# A helical minibinder against an acylneuraminate cytidylyltransferase family protein

We started from a 75-residue minibinder whose three helices lay against a helical patch near the C-terminus of its target, an acylneuraminate cytidylyltransferase family protein from Gammaproteobacteria.

The target: MATIAIIPARGGSKRLPGKNIKALGGKPLIAWTIEAALHSGCFDRVIVSTDDQAIADVAVAFGAEVPFLRPAELSGDMATSDAVIEHAVNWLEQHEALTIDTVALLQPTSPFRHAEHIKSAVALMQEKQAEGVVSVTASDVRLELCNTLPADHSLAGFINISANAAAKRTQDMRQIYELNGAIYLFKRHIVGQLAQLYAPTSKAFAYVMPLEDSVDIDTARDFAWAEFCLSTKL

The starting binder: MKTEEEKYEEMFGALYEFIASESDEEMARRLRRLRELFEARAAELGISLEEFFKEYGLPIHAAAQTEYRREQARR

Co-folded model of the target and the binder:
Amino acid sequence: MATIAIIPARGGSKRLPGKNIKALGGKPLIAWTIEAALHSGCFDRVIVSTDDQAIADVAVAFGAEVPFLRPAELSGDMATSDAVIEHAVNWLEQHEALTIDTVALLQPTSPFRHAEHIKSAVALMQEKQAEGVVSVTASDVRLELCNTLPADHSLAGFINISANAAAKRTQDMRQIYELNGAIYLFKRHIVGQLAQLYAPTSKAFAYVMPLEDSVDIDTARDFAWAEFCLSTKL
Amino acid sequence: MKTEEEKYEEMFGALYEFIASESDEEMARRLRRLRELFEARAAELGISLEEFFKEYGLPIHAAAQTEYRREQARR
Repeated sequence: MATIAIIPARGGSKRLPGKNIKALGGKPLIAWTIEAALHSGCFDRVIVSTDDQAIADVAVAFGAEVPFLRPAELSGDMATSDAVIEHAVNWLEQHEALTIDTVALLQPTSPFRHAEHIKSAVALMQEKQAEGVVSVTASDVRLELCNTLPADHSLAGFINISANAAAKRTQDMRQIYELNGAIYLFKRHIVGQLAQLYAPTSKAFAYVMPLEDSVDIDTARDFAWAEFCLSTKL
Repeated sequence: MKTEEEKYEEMFGALYEFIASESDEEMARRLRRLRELFEARAAELGISLEEFFKEYGLPIHAAAQTEYRREQARR
């Protein structure tokens, strides 16, 4: 029974071209995640799923495996993380007869999620006998002021007056957390149905990460901020 | 002599301007000024730049990012 890490890294980032192999602090962005996964000691296999040969070459150079190139139909803007993970898991089971117990999805856009965070998430999964662990960080969003809008843009029910009154009485219990994208850890049977991690019947638990470790890179500005963060440690 | 509120507003404004950058040159210039501001503030408090960044820089950046996203949604 294997525990595997899957690092999805397609070549077609429009908002920051070449993002996954662009140097951050002197090494490719994806290398931060590959090294975190390898140094954690938690994984029997560390797999990069990519459609791009340049990304594959970098991944191999940093010690990850690229046993396949991701099919074109799973490399577009409409491809889901669930479909990408399912493809990788099925490929390994079919072509290598691998028996998989646990899967980690590790996004390369969270370069400051380190080996210790991965170890802690795995330990939490064991402690809770959980079917999943997903990382979160504290957020300053005021959810009581947010809602969806209906097609007619009515504000009827936009603010939940009763819930806001109750929350005001317990303000210390109103800390909001958001998924930070850094760690998704789950049992094999969750593959293909990742939304169940958040269902009312879920046996998944949150791993809380500090804000300083929760940098997420999507744009050139995010990348510049990540470089700035690294520079403060010197 | 600036008040603590004025110091906060100066840092928030500098971070917001960095977040709102539209070119690599603007980004680089604004980051250099931001580093100077953070170094000066850390020195005033007698703490390392790393400590200042964790305690003040990151929370203020998160607040400025939230405000930037609000402004983009109004457009």

Residues numbered up to 75 here belong to the binder, and all higher numbers to the target. At the centre sat two target aromatics: W225, met by the binder's L15, F18, F53 and H61, and F228, met by L31, L34, R35, F38 and F53. On one side, the backbone of I19 and S21 hydrogen-bonded to R221. On the other, R35 hydrogen-bonded to S231 and L49 rested on T232. K54 added a salt bridge to E212.

However plausible they sound, these structures and binding effects were all computed, not measured. Each candidate was made from the best design so far, which I'll call the parent.

## Around the target's F228, and out to L211

The first candidate combined L31F, L34F and Y68E, and the binder ended up with far worse predicted binding. It could not be placed reliably on the target, so we had no new contacts to read. Both leucines had touched F228, and L31 also A224, while Y68 only grazed R221. Two added rings may have crowded the interface, but no single swap can take the blame.

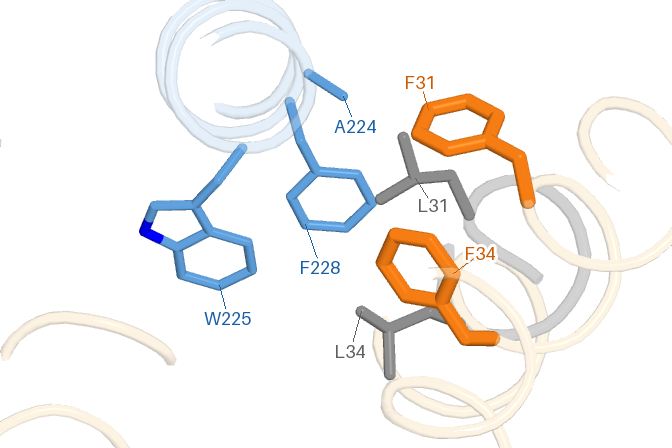
L31F and L34F laid onto the parent's pose near A224, W225 and F228, with old side chains gray, new ones orange and target residues blue. Each close-up shows one of several predicted models, with close polar atoms joined by dashes; the text follows the consensus of the predictions, so the two can differ.

F53L rendered the binder far more potent in predicted binding. On helix 3, the leucine kept the phenylalanine's contacts with W225, C229 and T232 but let go of F228, as did L34. Meanwhile F18 reached R221, E50 reached T232 and L58 reached W225. My reading is that a smaller hydrophobic side chain let the surrounding surface settle closer. This candidate became the parent.

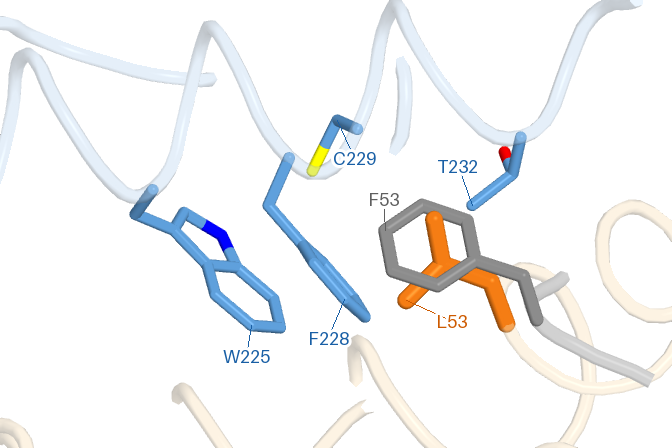
F53L among the target's W225, F228, C229 and T232.

Set against that parent, A43E came out about equivalent in predicted binding. Neither alanine nor glutamate at this helix 2 position made a lasting contact with the target, which probably explains why the charge mattered little. E50 slipped off T232 at no evident cost. The swap was not kept.

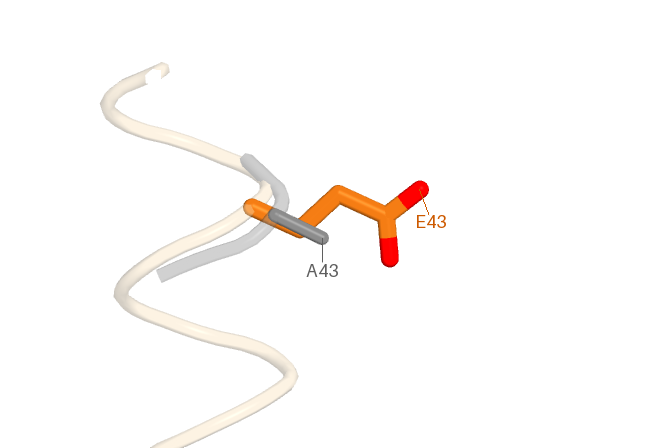
A43E, with no target residue close enough to be drawn.

Modelled binding by the P59M candidate trailed that of the parent. The proline, on helix 3, had rested against L211, whereas methionine only brushed L211 and D140. A compact, rigid ring seemed to suit that spot better than a long, flexible chain, and proline stayed.

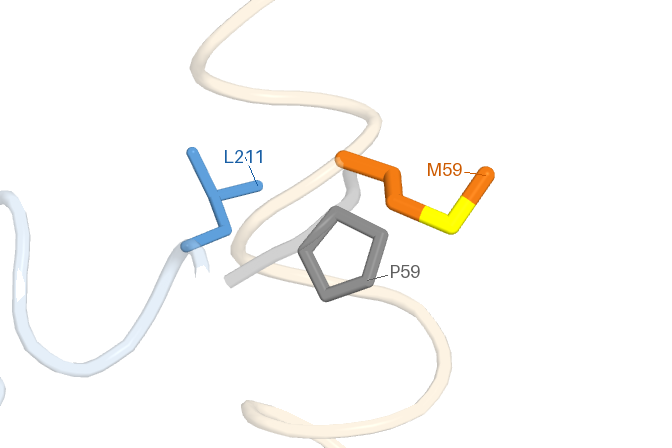
P59M beside the target's L211.

Next came F38I, and predicted binding went down. Both side chains reached from helix 2 to F228, so the contacts alone did not explain the drop. Perhaps a flat ring covered the target's aromatic more fully than a branched chain could. The parent kept its phenylalanine.

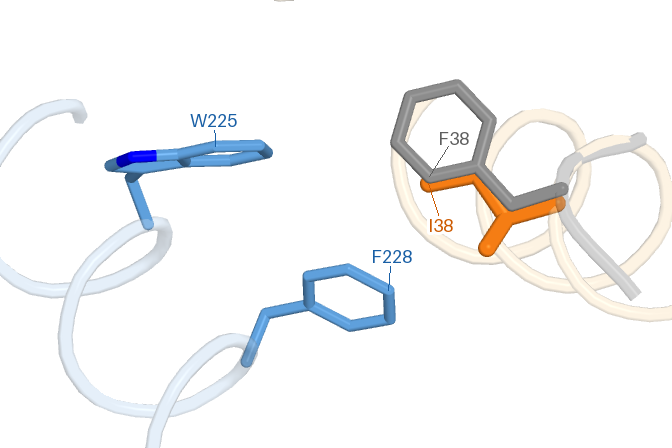
F38I with the target's W225 and F228.

## The flank at S231 and T232

R35L was expected to weaken binding greatly. The arginine, on helix 2, had done two jobs, lying against F228 and hydrogen-bonding to S231. Leucine managed only the first, and E50 also left T232. I would infer that this flank favored a long side chain with a polar tip, so that a hydrophobic one offered just half of what was useful. Arginine remained.

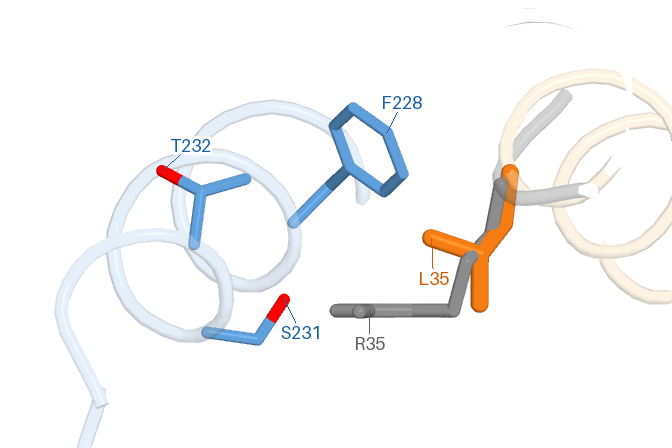
R35L near the target's F228, S231 and T232.

As for L49F, the binder ended up binding far worse in the prediction, and the swap was dropped. The leucine on helix 3 had touched T232. The ring touched both T232 and F228, and L34 regained F228, but L53 lost T232 and P59 lost L211. The extra bulk may have levered helix 3 out of place. Notice that gaining a contact locally did not make a better interface.

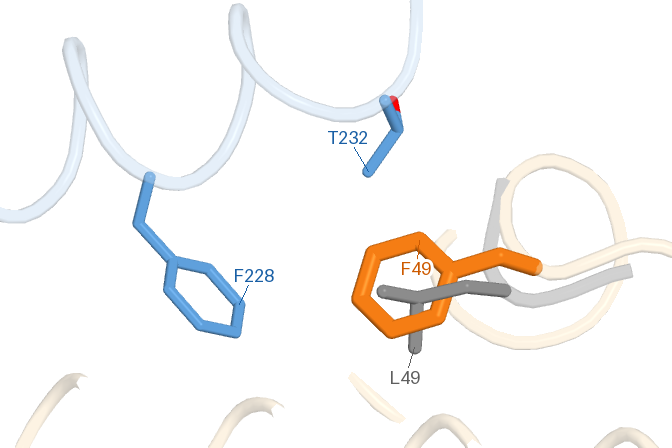
L49F beside the target's F228 and T232.

## The stretch from R221 to W225

M27W rendered the binder far less potent in modelled binding. Tryptophan, on helix 2, kept methionine's contacts with R221 and A224 and added A220, while F18 came off A224. Those changes hardly accounted for so large a loss, though a big, rigid ring may have fitted poorly against the target helix. The parent was unchanged.

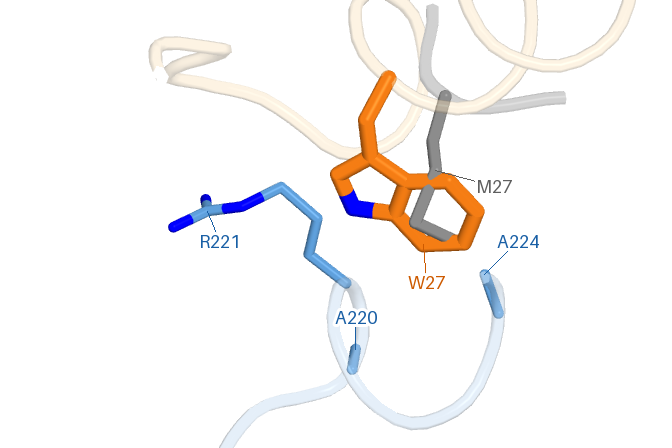
M27W facing the target's A220, R221 and A224.

Compared with the parent, H61L was computed to bind far worse. This helix 3 position still touched W225, and L34 gained F228 while R35 gained a hydrogen bond to the backbone of S231. But S21 lost its backbone hydrogen bond to R221, M27 left A224 and E50 left T232. Histidine's flat, polar ring may have helped seat the binder in a way leucine could not.

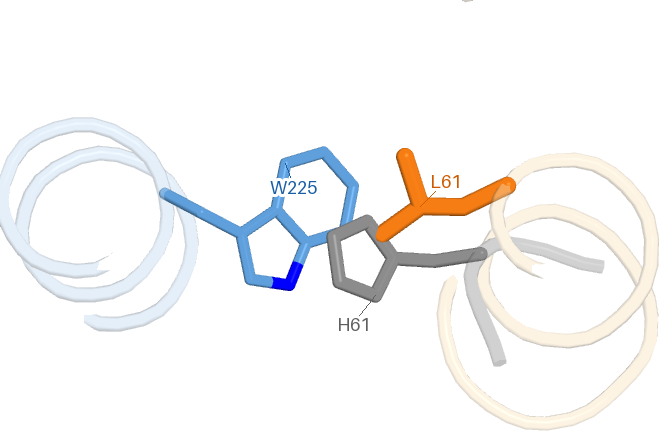
H61L against the target's W225.

Predicted binding by the H61F candidate also fell short of the parent's, though by less. Phenylalanine kept the W225 contact, yet the bond from S21 to R221 disappeared again, and P59 left L211. Together, the two candidates suggested that a ring helped at position 61 and that polarity mattered too. Neither was carried forward.

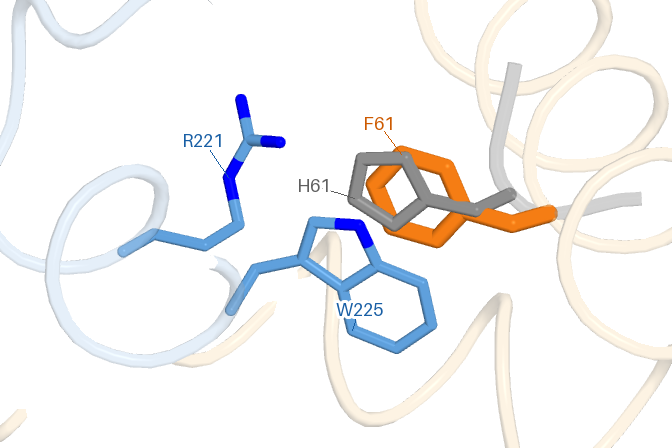
H61F with the target's R221 and W225.

## Between E212 and W225

With L58S, predicted binding went up. The leucine on helix 3 had touched L211, E212 and W225, and serine touched only E212. K54 even lost its salt bridge to E212, while A62 gained a contact with L211. The contacts offered no clear explanation, but a small polar residue may have suited the neighboring glutamate and left the helix room to settle. This became the parent, carrying F53L and L58S.

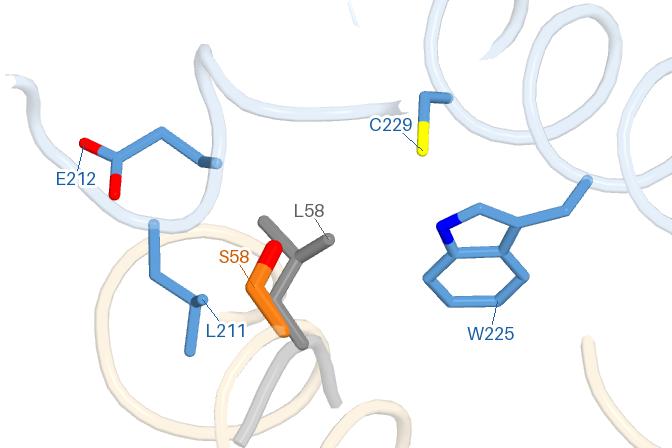
L58S among the target's L211, E212, W225 and C229.

L15A, M27I and H61Y together were expected to improve binding. On helix 1, alanine gave up leucine's contact with W225. Isoleucine at 27 kept R221 and traded A224 for A220, and tyrosine at 61 stayed on W225. Elsewhere F38 gained W225, L53 gained F228 and E50 formed a salt bridge with K233, while F18 left A224.

Tyrosine fitted the idea of a polar ring at 61, and isoleucine reached A220 without tryptophan's bulk. Still, none of these swaps was tried alone, so the credit belongs to the set. All three passed into the new parent.

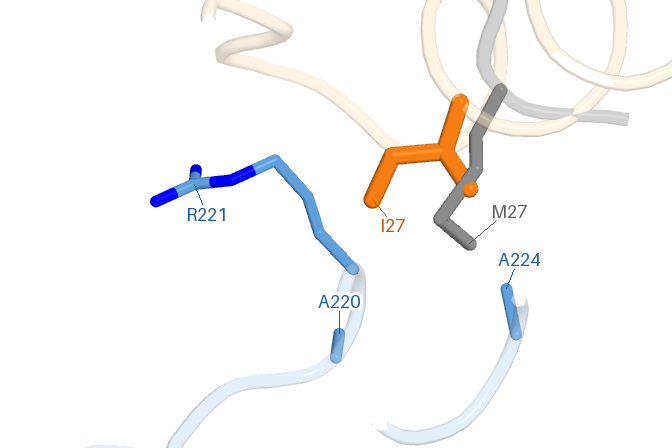
M27I beside the target's A220, R221 and A224.

## Helix 3 and the loop beside R221

With G57W, the binder ended up far worse in predicted binding, and glycine stayed. The glycine had only skimmed W225, and the tryptophan candidate had no dependable placement on the target. There was probably no room for a large side chain here, though no contacts were available to confirm it.

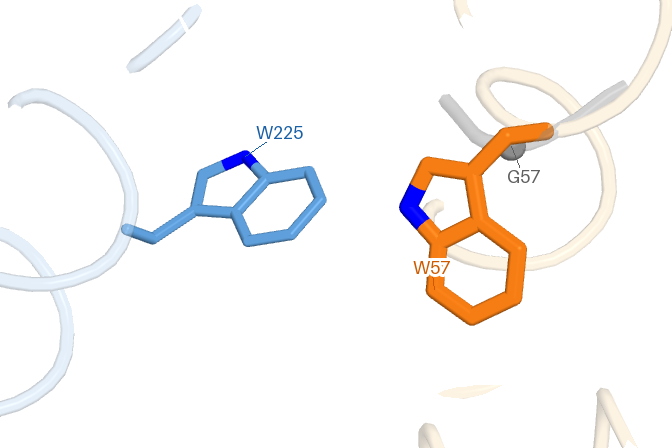
G57W near the target's W225.

E50L left the binder about as potent as the parent in predicted binding. Leucine held on to T232 but lost K233, salt bridge included, while L49 picked up F228. An ion pair at the edge of an interface competes with water, so this one may have been worth little, or the new packing may have offset its loss. The swap was not adopted.

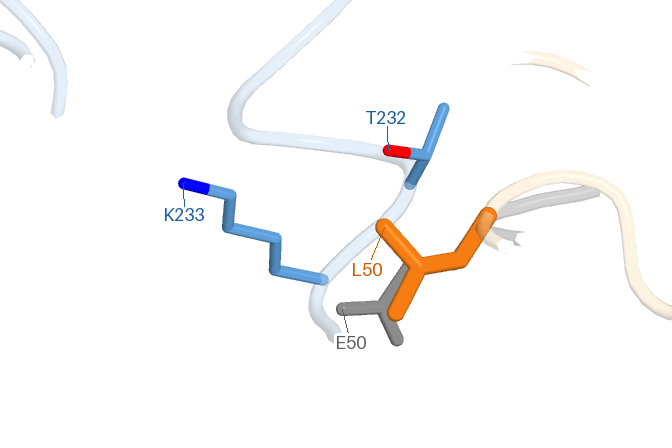
E50L with the target's T232 and K233.

Against the parent, the combination of S21N, Y61I and A62V was predicted to bind far worse, and it was set aside. In the loop, serine had both leaned on R221 and made a backbone hydrogen bond to it, whereas asparagine held no stable contact. Isoleucine still met W225 and valine still met L211, while L31 gained W225 and L49 gained F228. Losing the ring at 61 along with the R221 bond echoed H61L, but the three effects could not be separated.

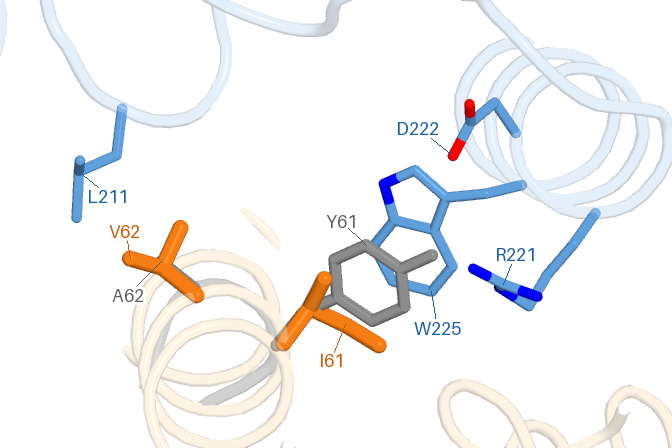
Y61I and A62V with the target's L211, R221, D222 and W225.

## What this target wants from a binder

The best design carried L15A, M27I, F53L, L58S and H61Y. It was predicted to bind far better than the start, with a confidently modelled interface.

Its sequence: MKTEEEKYEEMFGAAYEFIASESDEEIARRLRRLRELFEARAAELGISLEEFLKEYGSPIYAAAQTEYRREQARR

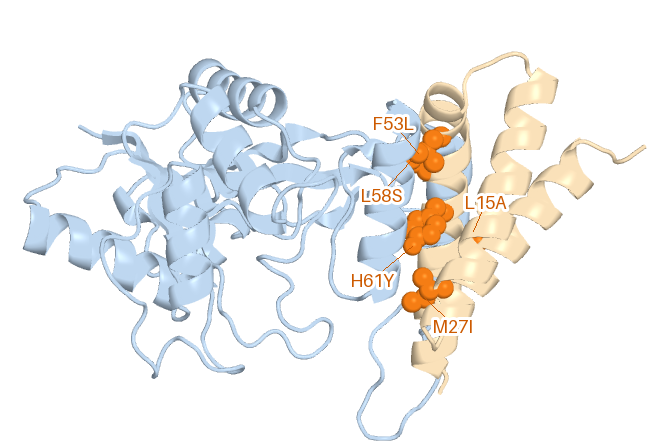
The whole final complex, with the target pale blue, the binder pale orange and the side chains that differ from the start as orange spheres.

The predictions favored a close hydrophobic fit around the target's W225 and F228, supplied by the binder's F18, L31, F38, L53 and Y61. Shape mattered at each spot. Leucine was preferred over phenylalanine at 53 and at nearby 49, and phenylalanine over isoleucine at 38. Position 61 appeared to favor a ring with a polar group, either histidine or tyrosine.

Around that centre, the favored designs kept arginine at 35 to reach S231, and backbone hydrogen bonds from I19 and S21 to R221. Facing L211 and E212, they used compact residues, serine at 58 and proline at 59. The salt bridges to E212 and K233 looked dispensable.

The predictions argued against an aliphatic residue at 61, against removing the polar tip at 35, and against adding bulky rings at 27, 49 or 57, or possibly at 31 and 34. On this surface, a smaller side chain sometimes gave better predicted binding even when it touched less of the target.